# Editing a nanobody against a Tsukamurella zinc finger CGNR domain-containing protein

Target sequence: MFSYDTKSALASAAELVNTAPDATTGRLERLPDEAALRDFVARWGWTGPIPIRPDELDRVYAVRALLRELWDSAADEARAVSLINRMLREAHVLPQLARHDDWPYHLHGWSDETPIAERFLAEPAMGLVDMVRADALDRLRVCSAPDCAGVLVDFTRNSSRRYCDDGCNNRLNVAAYRARRA

Starting nanobody, numbered sequentially like the target: QVQLQESGGGLVQAGGSLRLSCAASERTLDEYAVGWFRQGPGKEREFAAAIVDDGDSTYYADSVKGRFTISRDNDKNTVYLQMNSLKPDDTAVYYCAAVRYVFPGGLRRAENYDYWGQGTQVTVSS

Structure prediction before any mutation:
């Protein structure tokens, strides 16, 4: 149903939310500095320039908080749509036809000069438009584990995913998620 | 959790063909990006091919383009690597790996994959 671009954009947004101190039982800020932000971006395999402005981390924290609010509001469609429209406006979404490696041309909401915080807003916002049009906001979930506030997006065929990825029982964060394979 | 099992490795003469399989025992692979990596003697692990869960999107290392084909059979919960026109330089342990999502540029990076098989040896004799 959904494109890989939509799935990866929303998965990256969920992972960004899960870097916050209260997203998992670990209560640790998983993006404490610019170096951690660069590692997070590298983990997702972003292509092209990765502009990081002064105070970009604070902007990323604001985007992370907005994404958390969206996940917490997913059951209220009118509220969620309002938040998605705000994301589209704040990211200054400028659709671009673009191509990555051997992939066909497809639509992007950002340019090579778009700073990281705006990309974390734009890319998920475009994917969320697809989710709303497919009546699929119920696939945005909070983890069902009793001691976890981590978020996820469920792209399973039978709509059955209820837990954070492998981190639902282990304090999920960007560094720990990536480091379990180092 | 996803437990991956490779099969289909072995000894083959240069110019020959071999098909590797990667199967999961507990969860469907059709919700994952699946990559094949290989490690030759004394070399670092390198990307060979990947397939994502949007149907036909596939990615190849330049060294295998045109000779290797990755495909998916959802009914059998299996990903295949068809290897044709094999060369001695293709001798390696081949690993399959899976990750739910990463941007396409990250599919080439072994460290982005969460689940790994044990590997299957492919030896190409001259």
């Amino acid at each position: 149903m959904f494109s890989y671009d939509t799935k990866s954009a929303l998965a990256s947004a969920a992972e960004l939310v899960n870097t916050a101190p209260d997203a998992t039982t670990g209560r640790l800020e998983r993006l404490p500095d610019e170096a951690a932000l660069r590692d997070f971006v590298a983990r997702w395999g972003w292509t092209g320039p990765i502009p990081i402005r002064p105070d970009e981390l604070d902007r990323v924290y604001a985007v992370r908080a907005l994404l958390r609010e969206l996940w917490d509001s997913a059951a209220d469609e009118a509220r969620a749509v309002s938040l998605i429209n705000r994301m589209l406006r704040e990211a200054h979404v400028l659709p671009q036809l673009a191509r990555h490696d051997d992939w066909p041309y497809h639509l992007h909401g950002w340019s090579d000069e778009t700073p990281i915080a705006e990309r974390f807003l734009a890319e998920p916002a475009m994917g969320l438009v697809d989710m709303v049009r497919a009546d699929a906001l119920d696939r945005l979930r909070v983890c069902s584990a009793p001691d976890c506030a981590g978020v996820l997006v469920d792209f399973t065929r039978n709509s059955s995913r209820r837990y954070c990825d492998d981190g639902c029982n282990n304090r999920l964060n960007v560094a720990a998620y990536r480091a379990r394979r180092a | 959790q996803v437990q991956l099992q490779e099969s289909g490795g072995g000894l083959v003469q240069a110019g020959g063909s071999l098909r590797l399989s990667c199967a999961a025992s507990e969860r469907t692979l059709d919700e994952y990006a699946v990559g094949w990596f290989r490690q030759g003697p004394g070399k670092e692990r390198e990307f060979a091919a990947a397939i994502v869960d949007d149907g036909d999107s596939t990615y190849y290392a330049d060294s295998v383009k045109g000779r290797f084909t990755i495909s998916r059979d959802n009914d059998k919960n299996t990903v295949y690597l068809q290897m044709n026109s094999l060369k001695p330089d293709d001798t390696a342990v081949y690993y399959c790996a899976a990750v739910r999502y990463v941007f396409p540029g990250g599919l080439r990076r072994a460290e982005n994959y969460d689940y790994w098989g044990q590997g299957t040896q492919v030896t190409v004799s001259s």

All structures and outcomes here are computational predictions, and real binding may differ.

## Val52→Thr

Problem: If you try Val52→Thr in the binder's CDR2, what predicted outcome would you anticipate?

Solution: Essentially no change. Threonine rests against target Tyr4 as valine does, probably because their shapes are so alike. The starting design remains the parent sequence, the best so far.

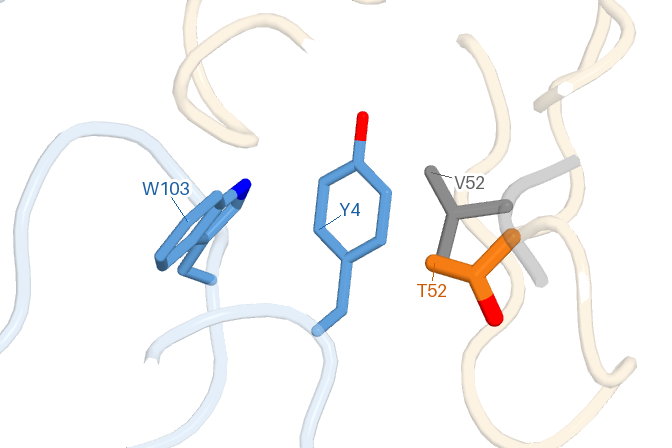
Val52→Thr with target Tyr4 and Trp103, showing the old side chain in gray, the new in orange and target residues in blue. The close-ups each come from a single predicted structure, whose polar contacts are dashed; the text goes by what most predictions agree on, which may be fewer bonds.

## Arg100→Asn

Problem: Does the CDR3 mutant Arg100→Asn gain or lose predicted affinity against the parent sequence?

Solution: It loses affinity and is discarded. Arginine lies against target Arg161 despite their like charges, while asparagine only grazes target Tyr4. Binder Tyr115 also loses its hold on target Asp166, suggesting that the long arginine supports neighboring contacts.

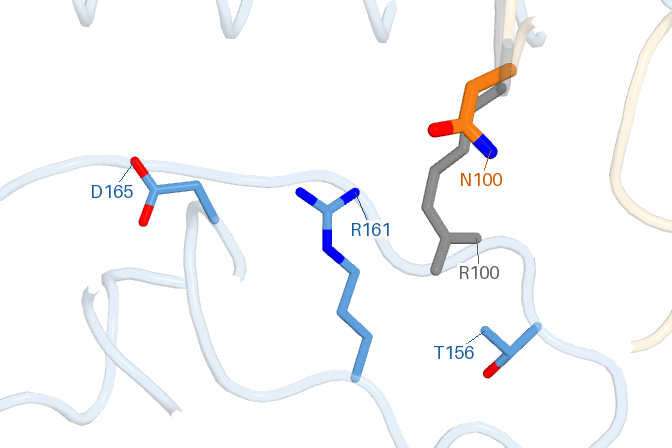
Arg100→Asn with target Thr156, Arg161 and Asp165.

## Phe103→Val

Problem: Is modelled binding enhanced by Phe103→Val in CDR3?

Solution: No, it is diminished, and the edit is dropped. Phenylalanine nestles among target Ser8, Ala9, Trp44, Gly45 and Trp46, with a backbone hydrogen bond to Trp44. The mutant cannot be placed reliably, so the cause is uncertain; valine's branching near the backbone may suit this loop poorly.

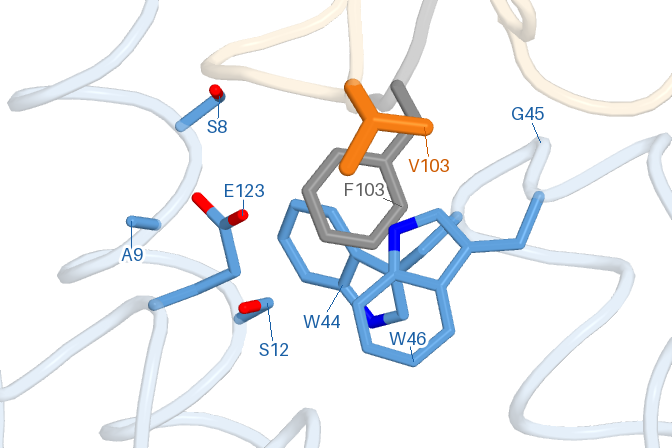
Phe103→Val with target Ser8, Ala9, Trp44 and Trp46.

## Thr28→Tyr/Tyr101→Gly

Problem: Which way does predicted binding move with Thr28→Tyr/Tyr101→Gly, in CDR1 and CDR3?

Solution: Downward, and the mutant, whose placement is uncertain, is discarded. Thr28 has no consistent contact, whereas Tyr101 lies against target Tyr4, Lys7, Ala11 and Phe155. Removing that ring is the likelier cause, though the edits are not tested separately.

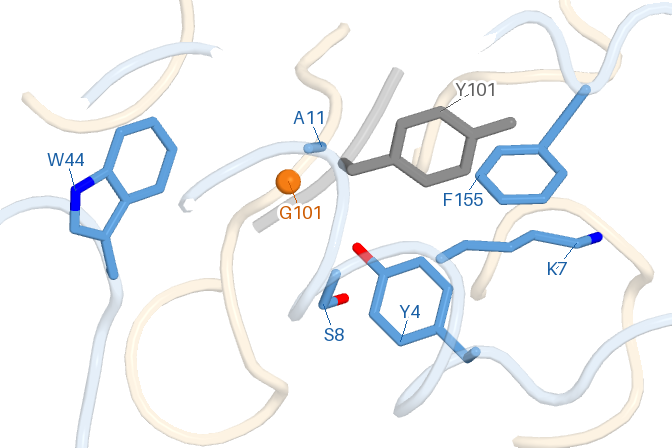
Tyr101→Gly with target Tyr4, Lys7, Ala11 and Phe155.

## Ser57→Asn/Pro104→Ile

Problem: What predicted outcome would you anticipate from Ser57→Asn/Pro104→Ile, in CDR2 and CDR3?

Solution: An improvement, so this mutant becomes the parent sequence. Asn57 gives up serine's contact with target Trp103. Ile104 keeps proline's contact with that tryptophan but not with target Tyr4. Elsewhere, binder Arg27 gains a salt bridge to target Asp166. Neither edit can be credited alone.

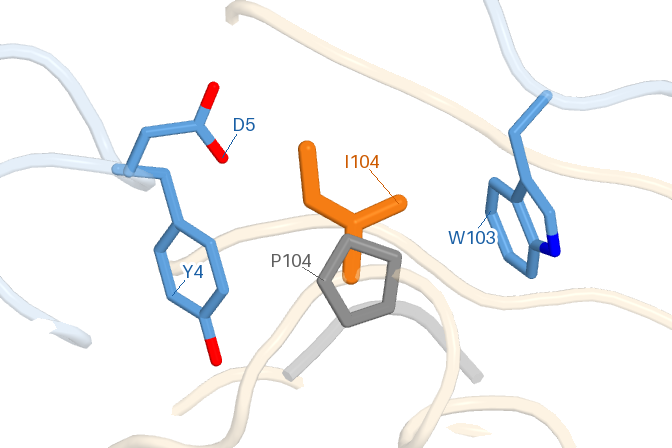
Pro104→Ile with target Tyr4, Asp5 and Trp103.

## Phe103→Arg

Problem: Does Phe103→Arg in CDR3 gain or lose computed affinity?

Solution: Neither; affinity is about conserved, and phenylalanine stays. Arginine retains the backbone bond to target Trp44, lies along Trp44 and Trp46, and adds a salt bridge to target Glu123. That may offset lost packing on target Ser8, Ala9 and Ser12, and binder Val102's lost bond to Ser8.

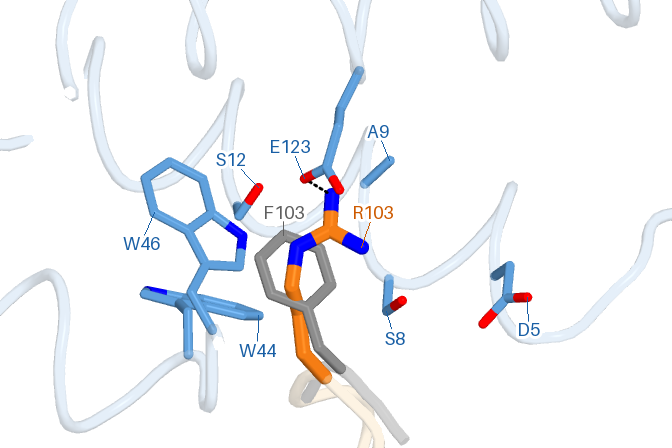
Phe103→Arg with target Trp44, Trp46 and Glu123.

## Phe103→Tyr

Problem: Is predicted binding enhanced by Phe103→Tyr in CDR3?

Solution: No, it is essentially unaltered, and the parent sequence stands. Tyrosine keeps the backbone bond to target Trp44 but packs only against Trp46. Gains elsewhere, including a salt bridge from binder Arg108 to target Asp101, may compensate.

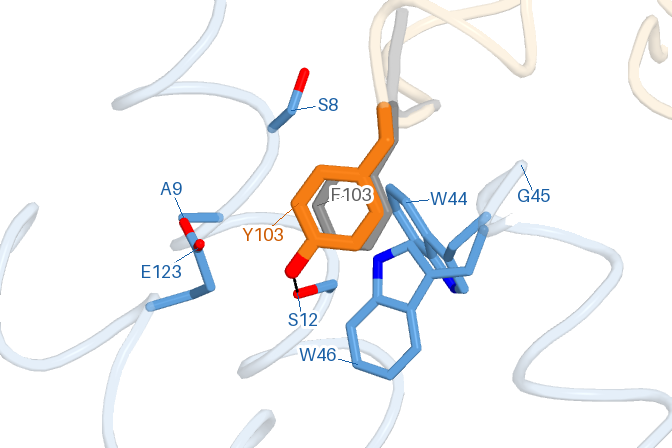
Phe103→Tyr with target Ser8, Trp44 and Trp46.

## Tyr32→Asn/Val102→Tyr

Problem: Which way does modelled binding move with Tyr32→Asn/Val102→Tyr, in CDR1 and CDR3?

Solution: Sharply downward; the mutant has no dependable placement and is dropped. In the parent sequence, Tyr32 hydrogen-bonds to target Asp166, and Val102's backbone to target Tyr4 and Ser8. Asparagine may be too short, tyrosine too bulky, or both.

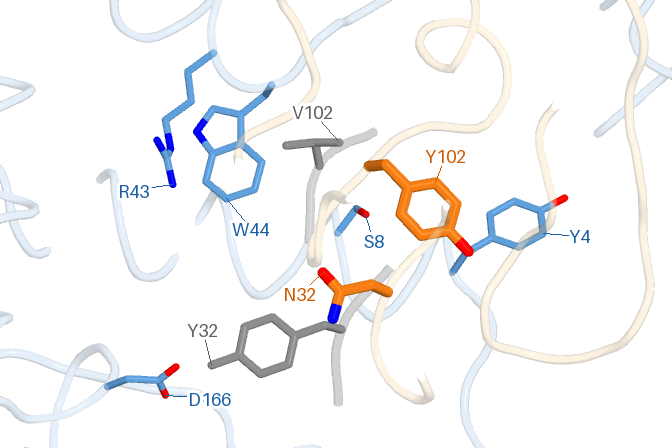
Tyr32→Asn/Val102→Tyr with target Tyr4, Ser8 and Asp166.

## Val52→Lys

Problem: If you try Val52→Lys in CDR2, what prediction would you expect?

Solution: A steep decline, so valine stays. Valine sits against target Tyr4, while the mutant's position is unresolved. Since threonine is tolerated, lysine's length or charge probably fits badly beside that ring.

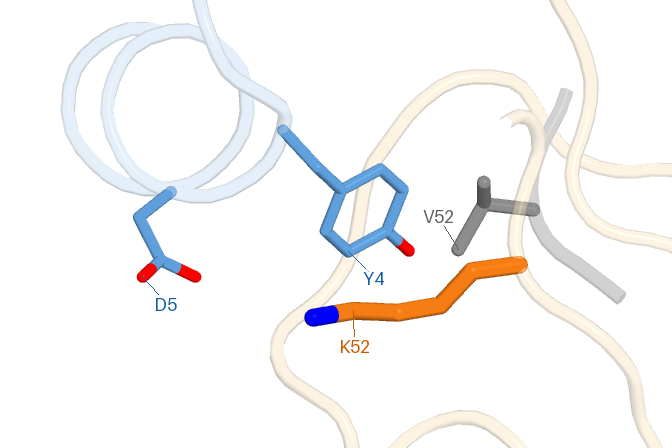
Val52→Lys with target Tyr4 and Asp5.

## Asp53→Val/Asp54→Tyr

Problem: Does the CDR2 mutant Asp53→Val/Asp54→Tyr gain or lose predicted affinity?

Solution: It loses a great deal and is discarded. Asp53 forms a salt bridge with target Lys7, which Asp54 only brushes. The mutant cannot be docked with confidence. Removing both negative charges near the lysine is a plausible cause, but each edit's share is unknown.

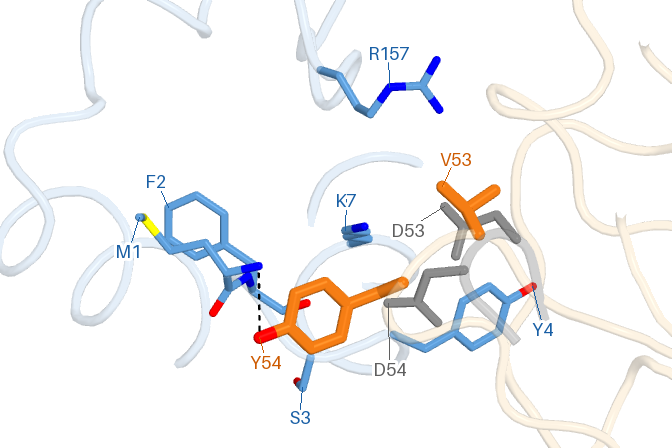
Asp53→Val/Asp54→Tyr with target Tyr4, Lys7 and Arg157.

## Glu31→Asp

Problem: Is computed binding enhanced by Glu31→Asp in CDR1?

Solution: Yes, and the edit joins the parent sequence. Aspartate keeps the contact with target Thr156, though it sits near the like-charged target Asp154. The shorter side chain may let the binder settle around target Arg157, which gains hydrogen bonds from binder Asp30 and framework Asn74, and a salt bridge from framework Asp75.

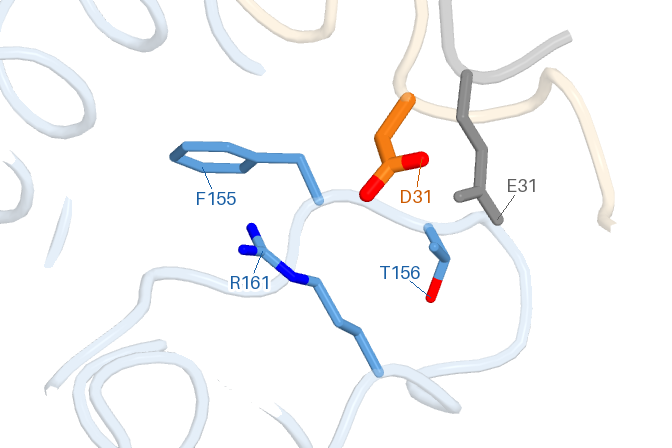
Glu31→Asp with target Phe155, Thr156 and Arg161.

## Asp31→Tyr/Val102→Ser

Problem: Which way does predicted binding move with Asp31→Tyr/Val102→Ser, in CDR1 and CDR3?

Solution: Far downward, and both edits are dropped. Tyr31 still touches target Thr156, but binder Asp30 and Asn74 lose their hydrogen bonds to target Arg157. Ser102 keeps the backbone bonds to target Tyr4 and Ser8 but lacks valine's packing against target Trp44. Either edit could be responsible.

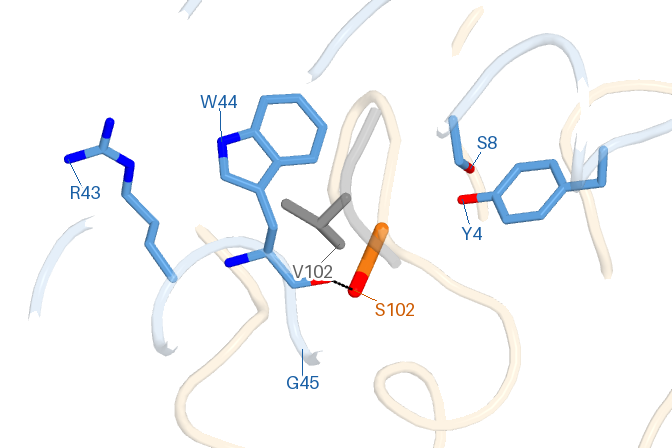
Val102→Ser with target Tyr4, Ser8 and Trp44.

## Arg27→His

Problem: What modelled outcome would you anticipate from Arg27→His in CDR1?

Solution: Essentially no change, so arginine stays. It forms a salt bridge with target Asp166 and rests on target Asn169, while histidine hardly reaches either. These contacts therefore seem to contribute little.

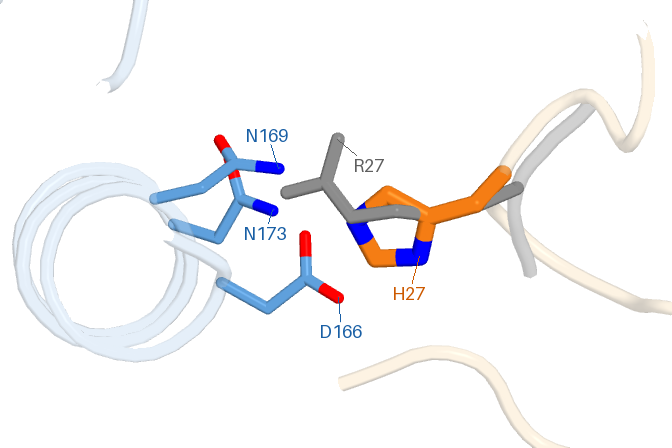
Arg27→His with target Asp166, Asn169 and Asn173.

## Tyr115→Arg

Problem: Does Tyr115→Arg in CDR3 gain or lose expected affinity?

Solution: It loses affinity and is set aside. A salt bridge replaces tyrosine's hydrogen bond to target Asp166, while binder Arg27 loses its own bridge to that aspartate. The arginines may compete, so the added charge brings no net pairing.

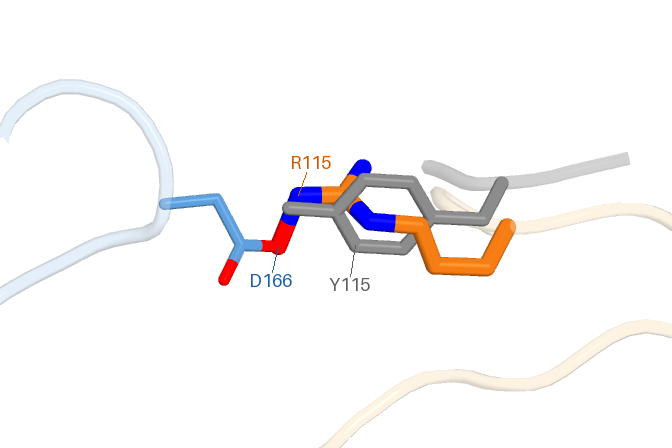
Tyr115→Arg with target Asp166.

## Asp30→Ser

Problem: Is predicted binding enhanced by Asp30→Ser in CDR1?

Solution: No, it is greatly diminished, and aspartate stays. Asp30 lies against target Thr156 and Arg157, holding the arginine by both its charge and its backbone. Neutral serine makes no lasting contact, and binder Asn74 and Asp75 also release Arg157. Asp30 appears to anchor this whole patch.

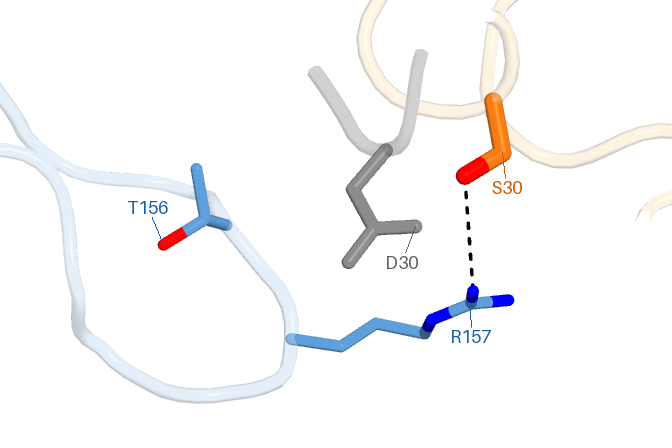
Asp30→Ser with target Thr156 and Arg157.

## Ile104→Tyr

Problem: Which way does computed binding move with Ile104→Tyr in CDR3?

Solution: It stays about flat, and isoleucine is retained. In this parent sequence, isoleucine touches target Tyr4 and Trp103; tyrosine leans on target Asp5 instead. The position seems to accept different packing partners.

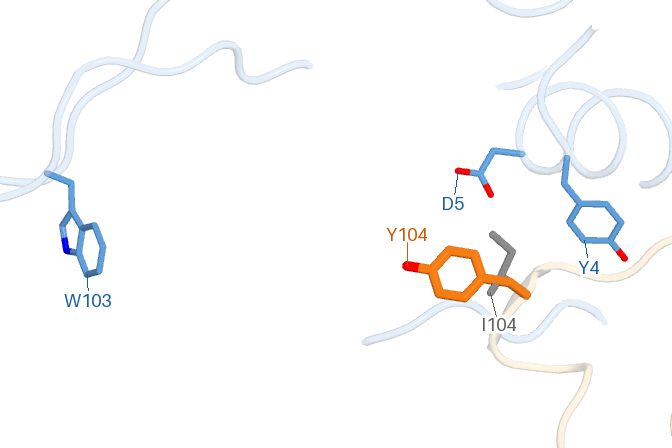
Ile104→Tyr with target Tyr4, Asp5 and Trp103.

## Asp30→Trp/Val102→Trp

Problem: What predicted outcome would you anticipate from Asp30→Trp/Val102→Trp, in CDR1 and CDR3?

Solution: A large decline; the mutant cannot be positioned reliably and is discarded. Trp30 removes the charge paired with target Arg157, which might suffice given the serine result. Trp102 may also crowd the spot where valine meets target Tyr4, Ser8 and Trp44.

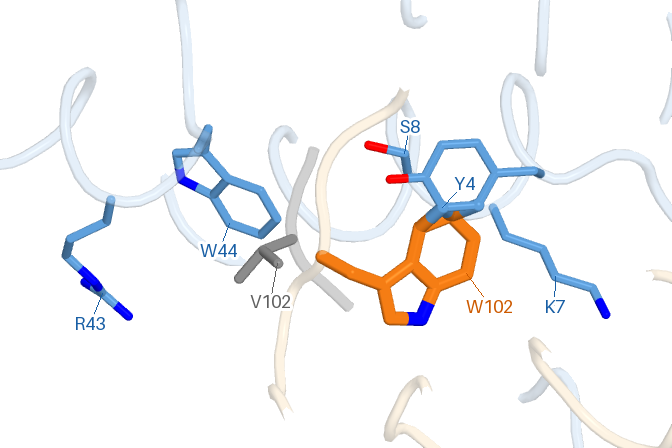
Val102→Trp with target Tyr4, Ser8 and Trp44.

## Phe103→Pro

Problem: Does Phe103→Pro in CDR3 gain or lose predicted affinity?

Solution: It gains affinity and is carried forward. Proline still packs against target Trp44 but gives up the backbone bond to it and the contacts with target Gly45 and Trp46. Binder Tyr101 takes over Val102's backbone bond to target Ser8, and Val102 now touches target Arg43. Proline may fix the loop in a favorable shape, though the contacts alone do not explain the gain.

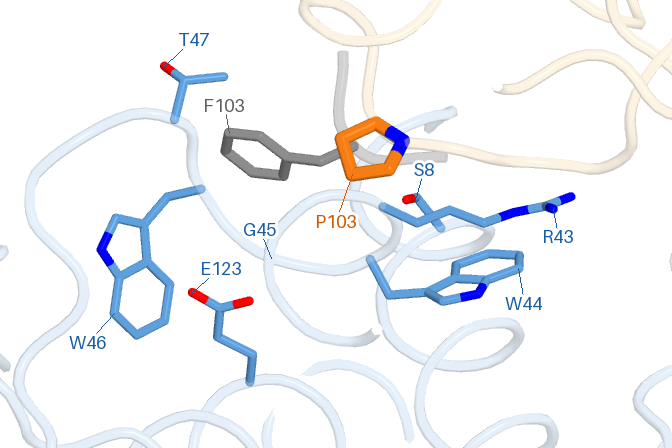
Phe103→Pro with target Ser8, Arg43, Trp44 and Trp46.

## What the target wants from a binder

The best design carries Glu31→Asp/Ser57→Asn/Phe103→Pro/Pro104→Ile. It has a confidently modelled interface and is predicted to bind far better than the start.

Final sequence: QVQLQESGGGLVQAGGSLRLSCAASERTLDDYAVGWFRQGPGKEREFAAAIVDDGDNTYYADSVKGRFTISRDNDKNTVYLQMNSLKPDDTAVYYCAAVRYVPIGGLRRAENYDYWGQGTQVTVSS

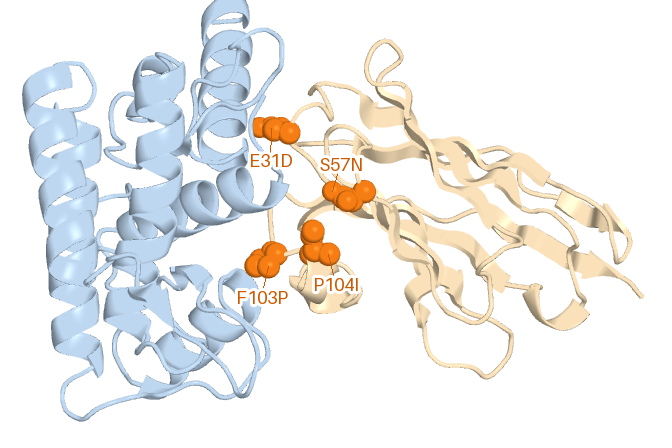
The final complex, with the target pale blue, the binder pale orange and side chains that differ from the start as orange spheres.

The predictions favor short acidic side chains at binder positions 30 and 31, beside target Thr156 and Arg157, with Asp30 the clearest anchor. Around target Tyr4, Lys7 and Trp44, they favor a compact, uncharged residue at binder position 52 and, on evidence from paired edits only, keeping Asp53, Asp54, Tyr101 and Val102. Near target Arg161 and Asp166, they favor binder Arg100, Tyr115 and, less certainly, Tyr32.

Binder position 103 does best with proline, tolerates phenylalanine, tyrosine and arginine, and fares worse with valine. Positions 27 and 104 look permissive. The predictions argue against removing the charge at 30, placing lysine at 52, shortening Arg100, or trading Tyr115 for an arginine simply to make a salt bridge.